A binder for this site on the DUF3006 domain-containing protein from Oscillospiraceae faced a mixed surface. Acidic side chains, which are costly to strip of water without a polar partner, lay among leucines and isoleucines that favor nonpolar company.

Target sequence: MIHLSIDRFEGDYAVCENSGGEMSDILICLLPKGIKEGDIVALHDDGHYEFDIAETERRRKEIIDLQNKLFEE

Starting antibody Fv: VH: QVQLQQSGAELVKPGASVKLSCTPSGFTIKYYLIQWVKQRPEQGLEWIGRISPSSGNTKYDPKFQGKATITADTSSNTAYLQLSSLTSEDTAVYYCASDPGGEIPRGAKDYWGQGTTVTVSS VL: DIEMTQSPSSLGVSVGEKVTMSCKSSQNLLNEENGMSALAWYQQKPGQSPKLLIYWESYRFSGVPDRFTGTGSGTDFTLTISSVKAEDLAVYYCQQFSHYPYTFGAGTKLELK

In silico complex, binder last:
Amino acid sequence: MIHLSIDRFEGDYAVCENSGGEMSDILICLLPKGIKEGDIVALHDDGHYEFDIAETERRRKEIIDLQNKLFEE
Amino acid sequence: QVQLQQSGAELVKPGASVKLSCTPSGFTIKYYLIQWVKQRPEQGLEWIGRISPSSGNTKYDPKFQGKATITADTSSNTAYLQLSSLTSEDTAVYYCASDPGGEIPRGAKDYWGQGTTVTVSS
Amino acid sequence: DIEMTQSPSSLGVSVGEKVTMSCKSSQNLLNEENGMSALAWYQQKPGQSPKLLIYWESYRFSGVPDRFTGTGSGTDFTLTISSVKAEDLAVYYCQQFSHYPYTFGAGTKLELK
């Protein structure tokens, strides 16, 4: 299982980043409906994509925690 | 330029085994799905199988069960095709390529290896 | 196994002509999760490796000229070249990647008459 973060949308493609920082272009039509920038999808061994709610929420919490720390200064 | 670099041509005797390699240039193999394809002289394309290098999961055409073994080594960033008990029927060009159902690295223009010629002669 | 039938086996054309070629599958290739058929088209020139032209039925791979168009339904697929150039002389293969094992068609050879 490979995790990809949605960086941005360009035409028919979502530009995605893997955990090693490598970028790829994924057809939006292959992605789960309602996918947005910052969402995490999982690529399974059989080539299908699935929205990863738990990883998406975990990463959003990390960003919020970092933002809160910066505001304390 | 070729983004999947394959090992050099092989001239082998019947009954031997050979192990072919496929190494990406500029990307990390474990994030992508790789297929292997056979082409006999002046013939069409035959799908051998594919691998997910991150998990080691493989699928084969039943015709190649026992003939072909597909592996990957993520530490060396290389996928492999091993062919055993070689016969004249195994004389062909062997390609590694991206699996069209998987992701493709940004900027990829040609995602097929250059092919490795295996010649089995008595 | 899904059988892929390409027609015609060869086709003679003049530069500038519109060309169509057919690929038919023995089973429906539609992926119900994304609404697209798991079908790819490849071009192979003499002495070269295949090159991906079209995947998921109709999407041109990066750098493929817009004169190449893939269309189809769940079992019937067409590759169209709107105005053939000399550089398009090749064998064209379709491949289904819907079910294992993946299977190729036998190819359509495009040649100048």

The prefixes H: and L: mark the binder's heavy and light chains, unprefixed residues belong to the target, and numbering is sequential along each chain. All structures and outcomes were computed predictions, untested by experiment. Each mutant was made from and compared with the current lead, initially the starting design.

## Mutant 1: H:T28Q/L:Y59N

H:T28 in CDR-H1 hydrogen-bonded to E22 through both backbone and side chain, while L:Y59 in CDR-L2 rested against D12 and L27. Substituting glutamine and asparagine was predicted to weaken binding. No reliable pose emerged, so contacts could not explain the loss or assign it to either substitution.

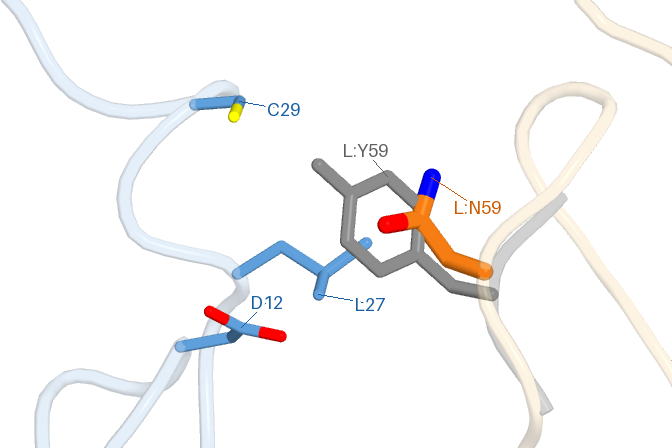
L:Y59N near D12, L27 and C29, with the old side chain gray, the new one orange and target residues blue. Only one of the repeated predictions is pictured each time, with dashes for its possible hydrogen bonds; the text counts only contacts that most of the models share.

## Mutant 2: H:T28Y

Here only the threonine bonded to E22 changed, becoming a bulky tyrosine. Predicted affinity was lower, and the starting design remained the current lead. The complex was too uncertain to show why.

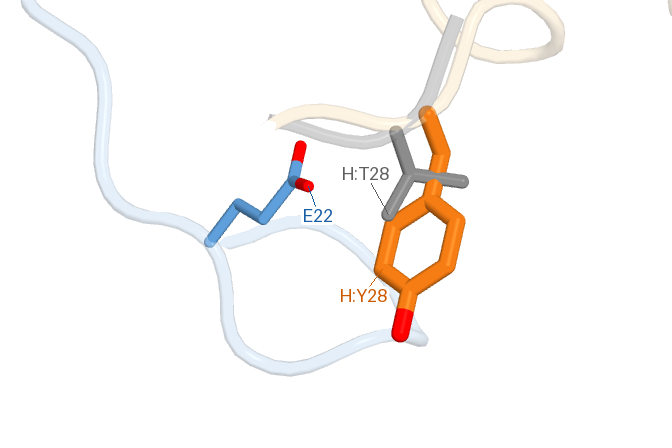
H:T28Y beside target E22.

## Mutant 3: H:G101Q

In CDR-H3, glutamine replaced a glycine that only grazed G47. The modelled interaction got stronger, making this the current lead. The glutamine lightly touched D46, G47 and Y49, while H:E103 gained packing against S24 and a backbone hydrogen bond to Y49. The benefit may have come partly from a better-seated loop.

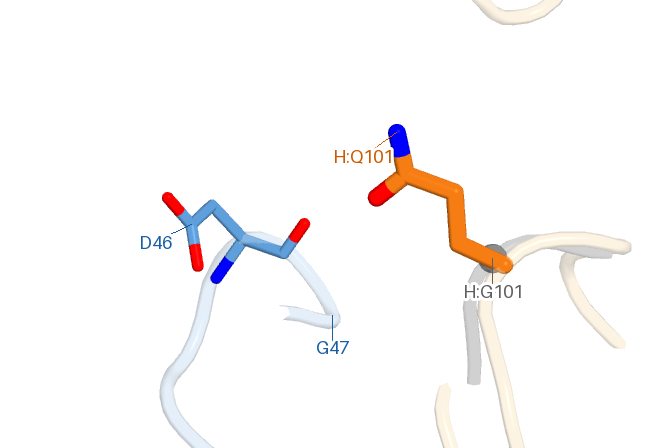
H:G101Q near target D46 and G47.

## Mutant 4: H:L33P

H:L33 in CDR-H1 made only glancing contact with D45 and G47. Proline was predicted to diminish binding sharply, and no dependable pose was found. Because proline restricts the backbone and lacks an amide hydrogen, it may have distorted the loop.

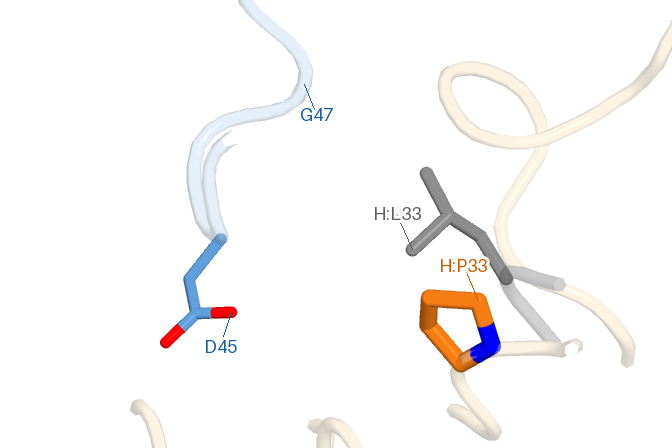
H:L33P near target D45 and G47.

## Mutant 5: H:R106Y/L:W56F

H:R106 in CDR-H3 formed salt bridges with E10 and D25 and lay along V15 and M23 through D25, close to the like-charged R8. L:W56 in CDR-L2 covered L27 and L30. With tyrosine and phenylalanine, predicted affinity was about the same, and the pair was not kept.

The tyrosine hydrogen-bonded to R8 and E10 and preserved a backbone bond to M23. The phenylalanine reached both leucines, although L:N34 lost touch with L30. Relief of charge repulsion may have offset the lost salt bridges.

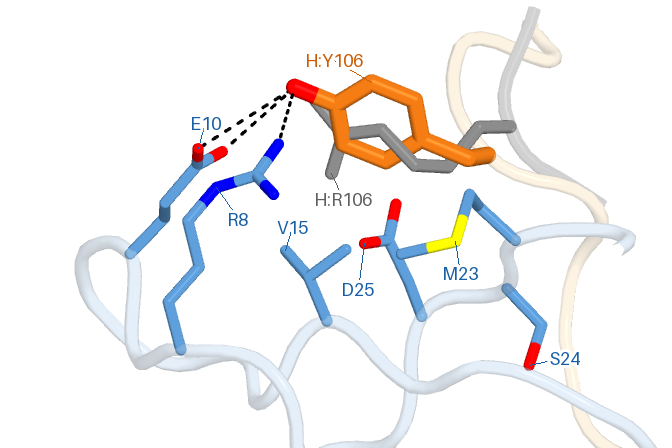
H:R106Y among target R8, E10, V15, M23 and D25.

## Mutant 6: L:Y100H

Histidine replaced a CDR-L3 tyrosine that just brushed D46. The modelled interaction hardly changed, and the current lead stood. The histidine made no lasting target contact, suggesting that neither ring contributed much.

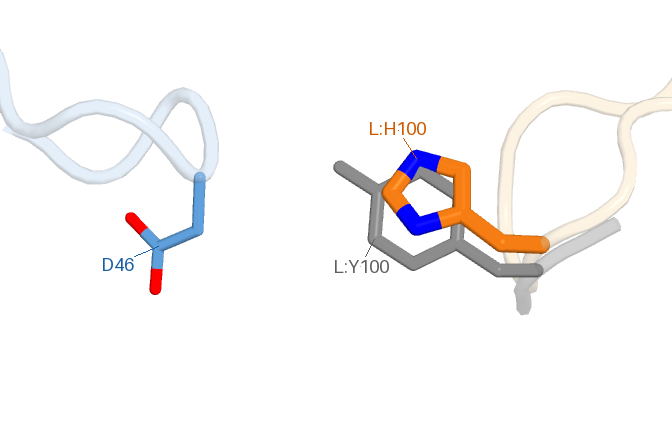
L:Y100H beside target D46.

## Mutant 7: H:E103L

H:E103 in CDR-H3 sat against L4, S24 and I26, with a backbone hydrogen bond to Y49. Leucine was predicted to strengthen binding and was carried forward. Its packing extended to L43 and Y49, the backbone bond disappeared, and H:Y32 gained a hydrogen bond to S24. This largely hydrophobic patch probably suited a hydrocarbon better than a partly buried carboxylate.

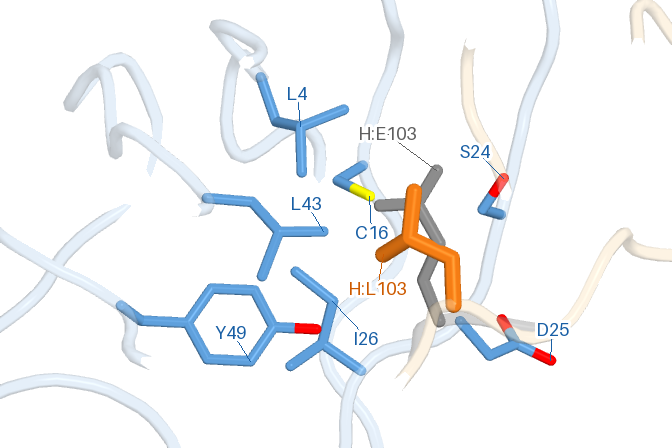
H:E103L among target L4, S24, I26, L43 and Y49.

## Mutant 8: L:M36V/L:R60P

L:M36 in CDR-L1 leaned on the helical residues C29 and L30, and the backbone of L:R60 in CDR-L2 hydrogen-bonded to Y13. Predicted affinity was higher with valine and proline, so both entered the current lead.

The valine touched only C29, the proline kept the Y13 bond, and L:Y59 gained contact with C29. Both new residues restrict backbone motion and may have steadied the loops, but neither was tested alone.

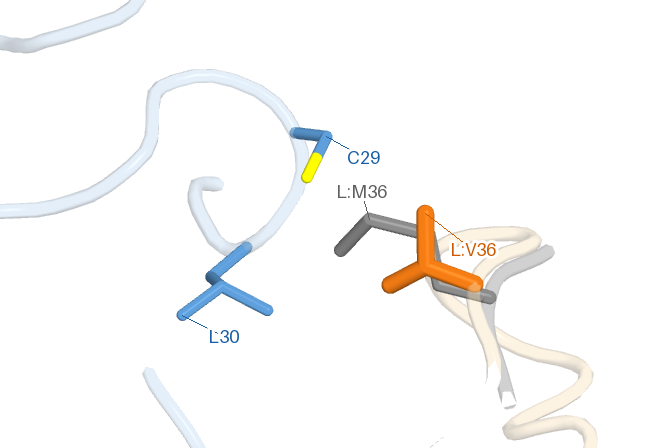
L:M36V near target C29 and L30.

## Mutant 9: L:A38G

L:A38 in CDR-L1 had no persistent target contact. Trimming it to glycine left predicted binding essentially unchanged, and alanine stayed. Glycine also stood clear of the target, so the methyl group seemed dispensable.

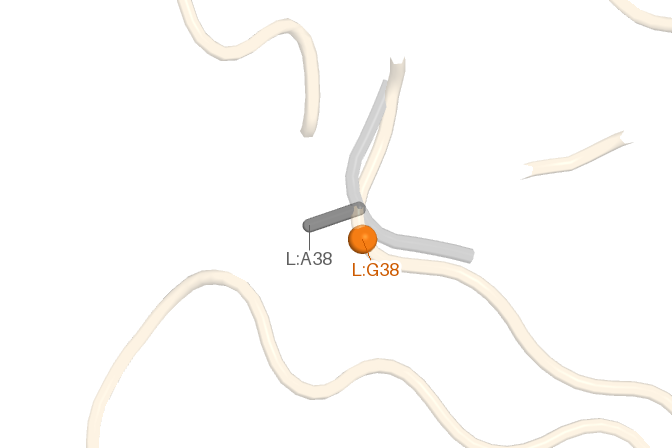
L:A38G, with no target residue close enough to draw.

## Mutant 10: H:Q101Y

In the current lead, H:Q101 lay against D46 and hydrogen-bonded to its backbone. With tyrosine, the modelled interaction got weaker. The ring met G47 instead and made no such bond, suggesting that glutamine's flexible amide better suited this target loop.

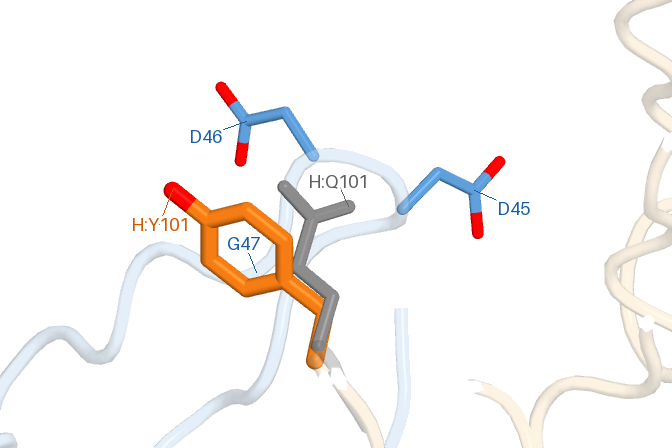
H:Q101Y near target D45, D46 and G47.

## Mutant 11: H:Q101G/H:G102Y

The glutamine bonded to D46 reverted to glycine, while its neighbor H:G102, which had no stable contact, became tyrosine. The pair was predicted to diminish binding. The tyrosine reached L43, but H:G101 no longer engaged the target. The new packing apparently failed to make up for the lost D46 contacts.

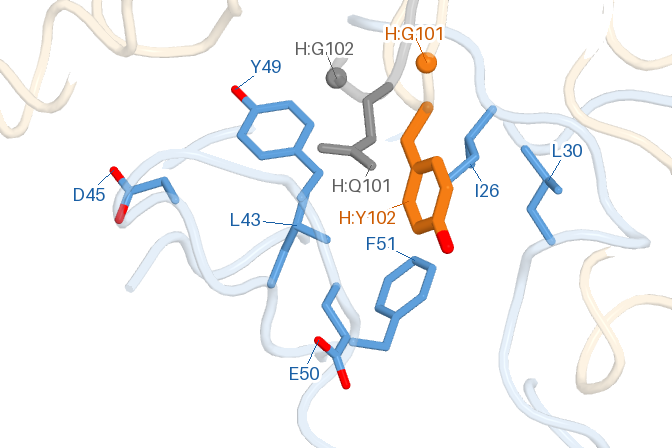
H:Q101G/H:G102Y near target I26, L43, D45 and Y49.

## Mutant 12: H:P105M

H:P105 in CDR-H3 skimmed M23 and S24. Methionine made little difference to predicted affinity and was not adopted. It touched the same residues just as lightly, so its extra length probably found nothing to fill.

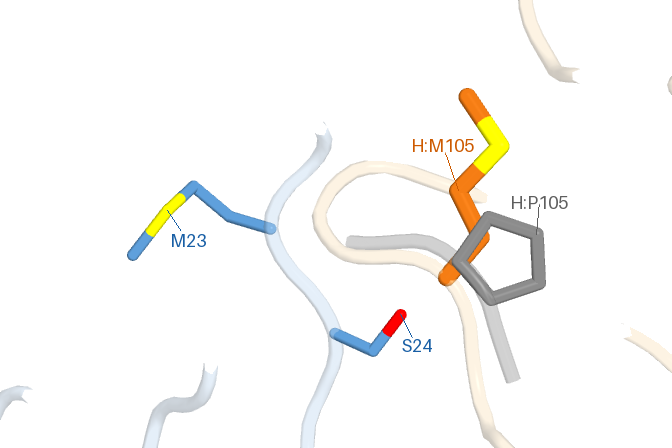
H:P105M near target M23 and S24.

## Mutant 13: H:T28Y

Tyrosine again replaced the threonine hydrogen-bonded to E22, now in a changed background. This time predicted affinity held level, and threonine stayed. The ring lay against E22 with the backbone bond intact, and H:Y31 gained packing on G20. Packing may have compensated for the lost side-chain bond, though the contacts did not explain the difference from mutant 2.

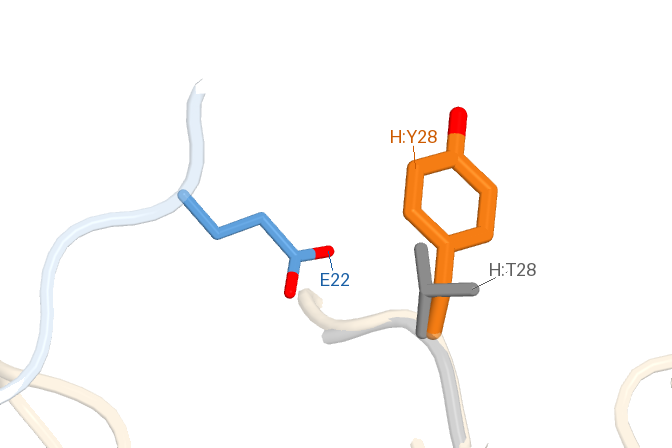
H:T28Y next to target E22.

## Mutant 14: H:G102Y/L:A38G

Neither original residue touched the target consistently, and H:Q101 was left in place. The modelled interaction was about as strong as before, so the current lead stood.

The tyrosine hydrogen-bonded to the L43 backbone and contacted L43, D45 and G47. However, H:L103 lost Y49, H:I104 lost its backbone bond to D25, and H:R106 lost S24, so gains and losses along CDR-H3 may have cancelled. Since L:A38G alone was neutral, this pointed to glutamine's removal as the likely liability in mutant 11.

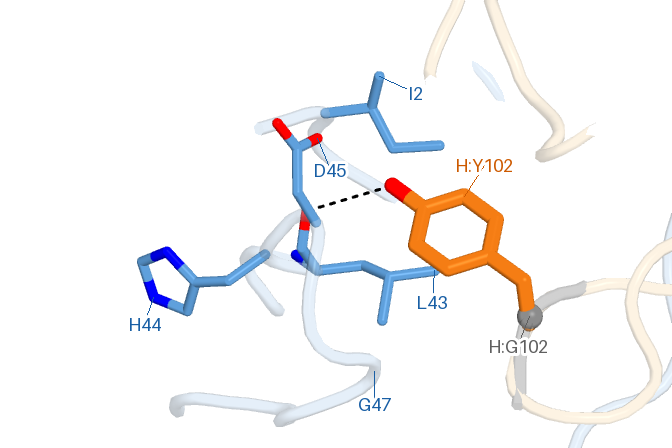
H:G102Y among target I2, L43, H44, D45 and G47.

## Mutant 15: H:L103I/L:N34Y

H:L103 contacted L4, S24, I26, L43 and Y49, while L:N34 in CDR-L1 touched L30. Isoleucine and tyrosine together were predicted to weaken binding. The isoleucine no longer reached L43, and the tyrosine stayed on L30. Either altered branching or the added ring could have been responsible.

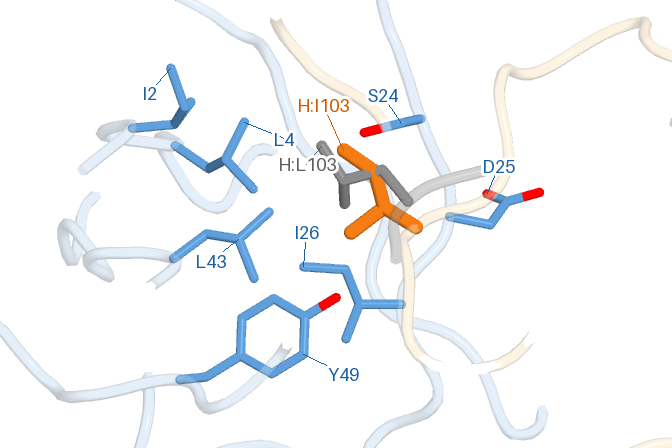
H:L103I among target L4, S24, I26, L43 and Y49.

## Mutant 16: H:T28Q/L:N34S

Glutamine replaced the threonine bonded to E22, and serine replaced the asparagine on L30. Predicted affinity scarcely moved, and neither was retained.

The glutamine lay against E22 and kept the backbone bond, while the serine touched C29 and L30. The added packing may have balanced losses elsewhere, including the hydrogen bonds from H:Y32 to S24 and from L:P60 to Y13.

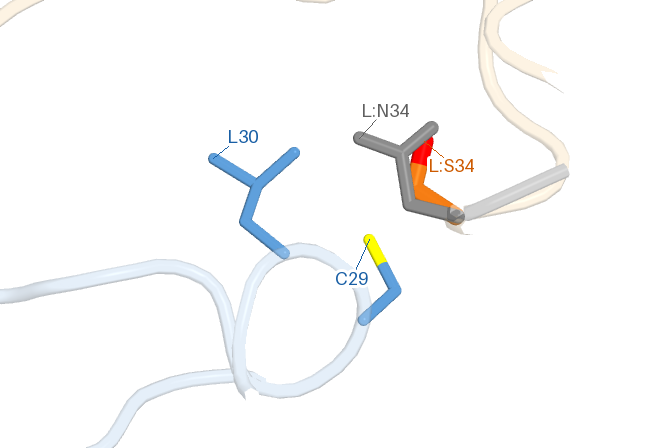
L:N34S near target C29 and L30.

## Mutant 17: H:Y32L/H:L103V

H:Y32 in CDR-H1 hydrogen-bonded to S24, and H:L103 spanned the patch around L4, I26 and L43. Shrinking them to leucine and valine was predicted to boost binding, and this mutant became the current lead.

H:L32 made no sustained contact, and H:V103 touched only S24 and I26. H:F27 gained packing against E22, but H:Y31 lost its bond to G20 and L:Y59 lost C29. These contacts did not explain the gain, and neither substitution could be credited alone.

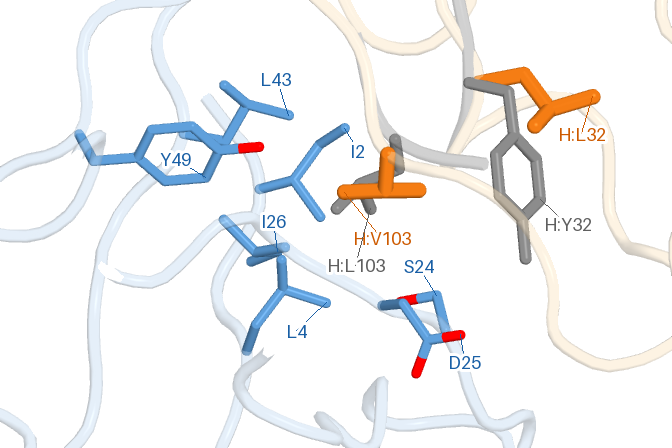
H:Y32L/H:L103V near target L4, S24, I26, L43 and Y49.

## What the predictions favored

Mutant 17 was the best design overall, with far higher predicted affinity than the start. It carried H:Y32L/H:G101Q/H:E103V/L:M36V/L:R60P, and its interface was modelled with confidence.

Final sequence: VH: QVQLQQSGAELVKPGASVKLSCTPSGFTIKYLLIQWVKQRPEQGLEWIGRISPSSGNTKYDPKFQGKATITADTSSNTAYLQLSSLTSEDTAVYYCASDPQGVIPRGAKDYWGQGTTVTVSS VL: DIEMTQSPSSLGVSVGEKVTMSCKSSQNLLNEENGVSALAWYQQKPGQSPKLLIYWESYPFSGVPDRFTGTGSGTDFTLTISSVKAEDLAVYYCQQFSHYPYTFGAGTKLELK

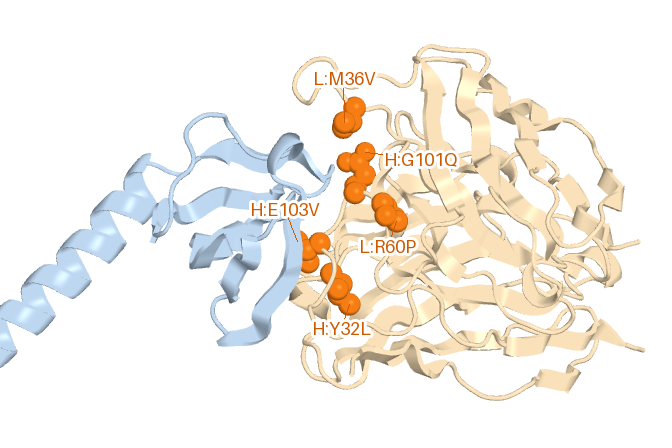
The final complex, with the target pale blue, the binder pale orange and side chains that differ from the start as orange spheres.

The favored design met the target's acids with polar partners: H:T28 at E22, H:R50, H:S52 and H:S55 around D45, and H:R106 at E10 and D25. The backbones of H:I104 and H:R106 paired with a target strand, while H:Y31 covered I2 and the rings of L:Y55, L:W56 and L:Y59 gathered on L27. Many of these positions were never varied, so their roles rested on modelled contacts alone.

The predictions most clearly favored an aliphatic residue at H:103, either leucine or valine paired with H:L32, and glutamine at H:101, although its D46 contact did not persist in the final complex. They also favored L:V36 with L:P60. They argued against glutamate at H:103, glycine or tyrosine at H:101, and especially proline at H:33.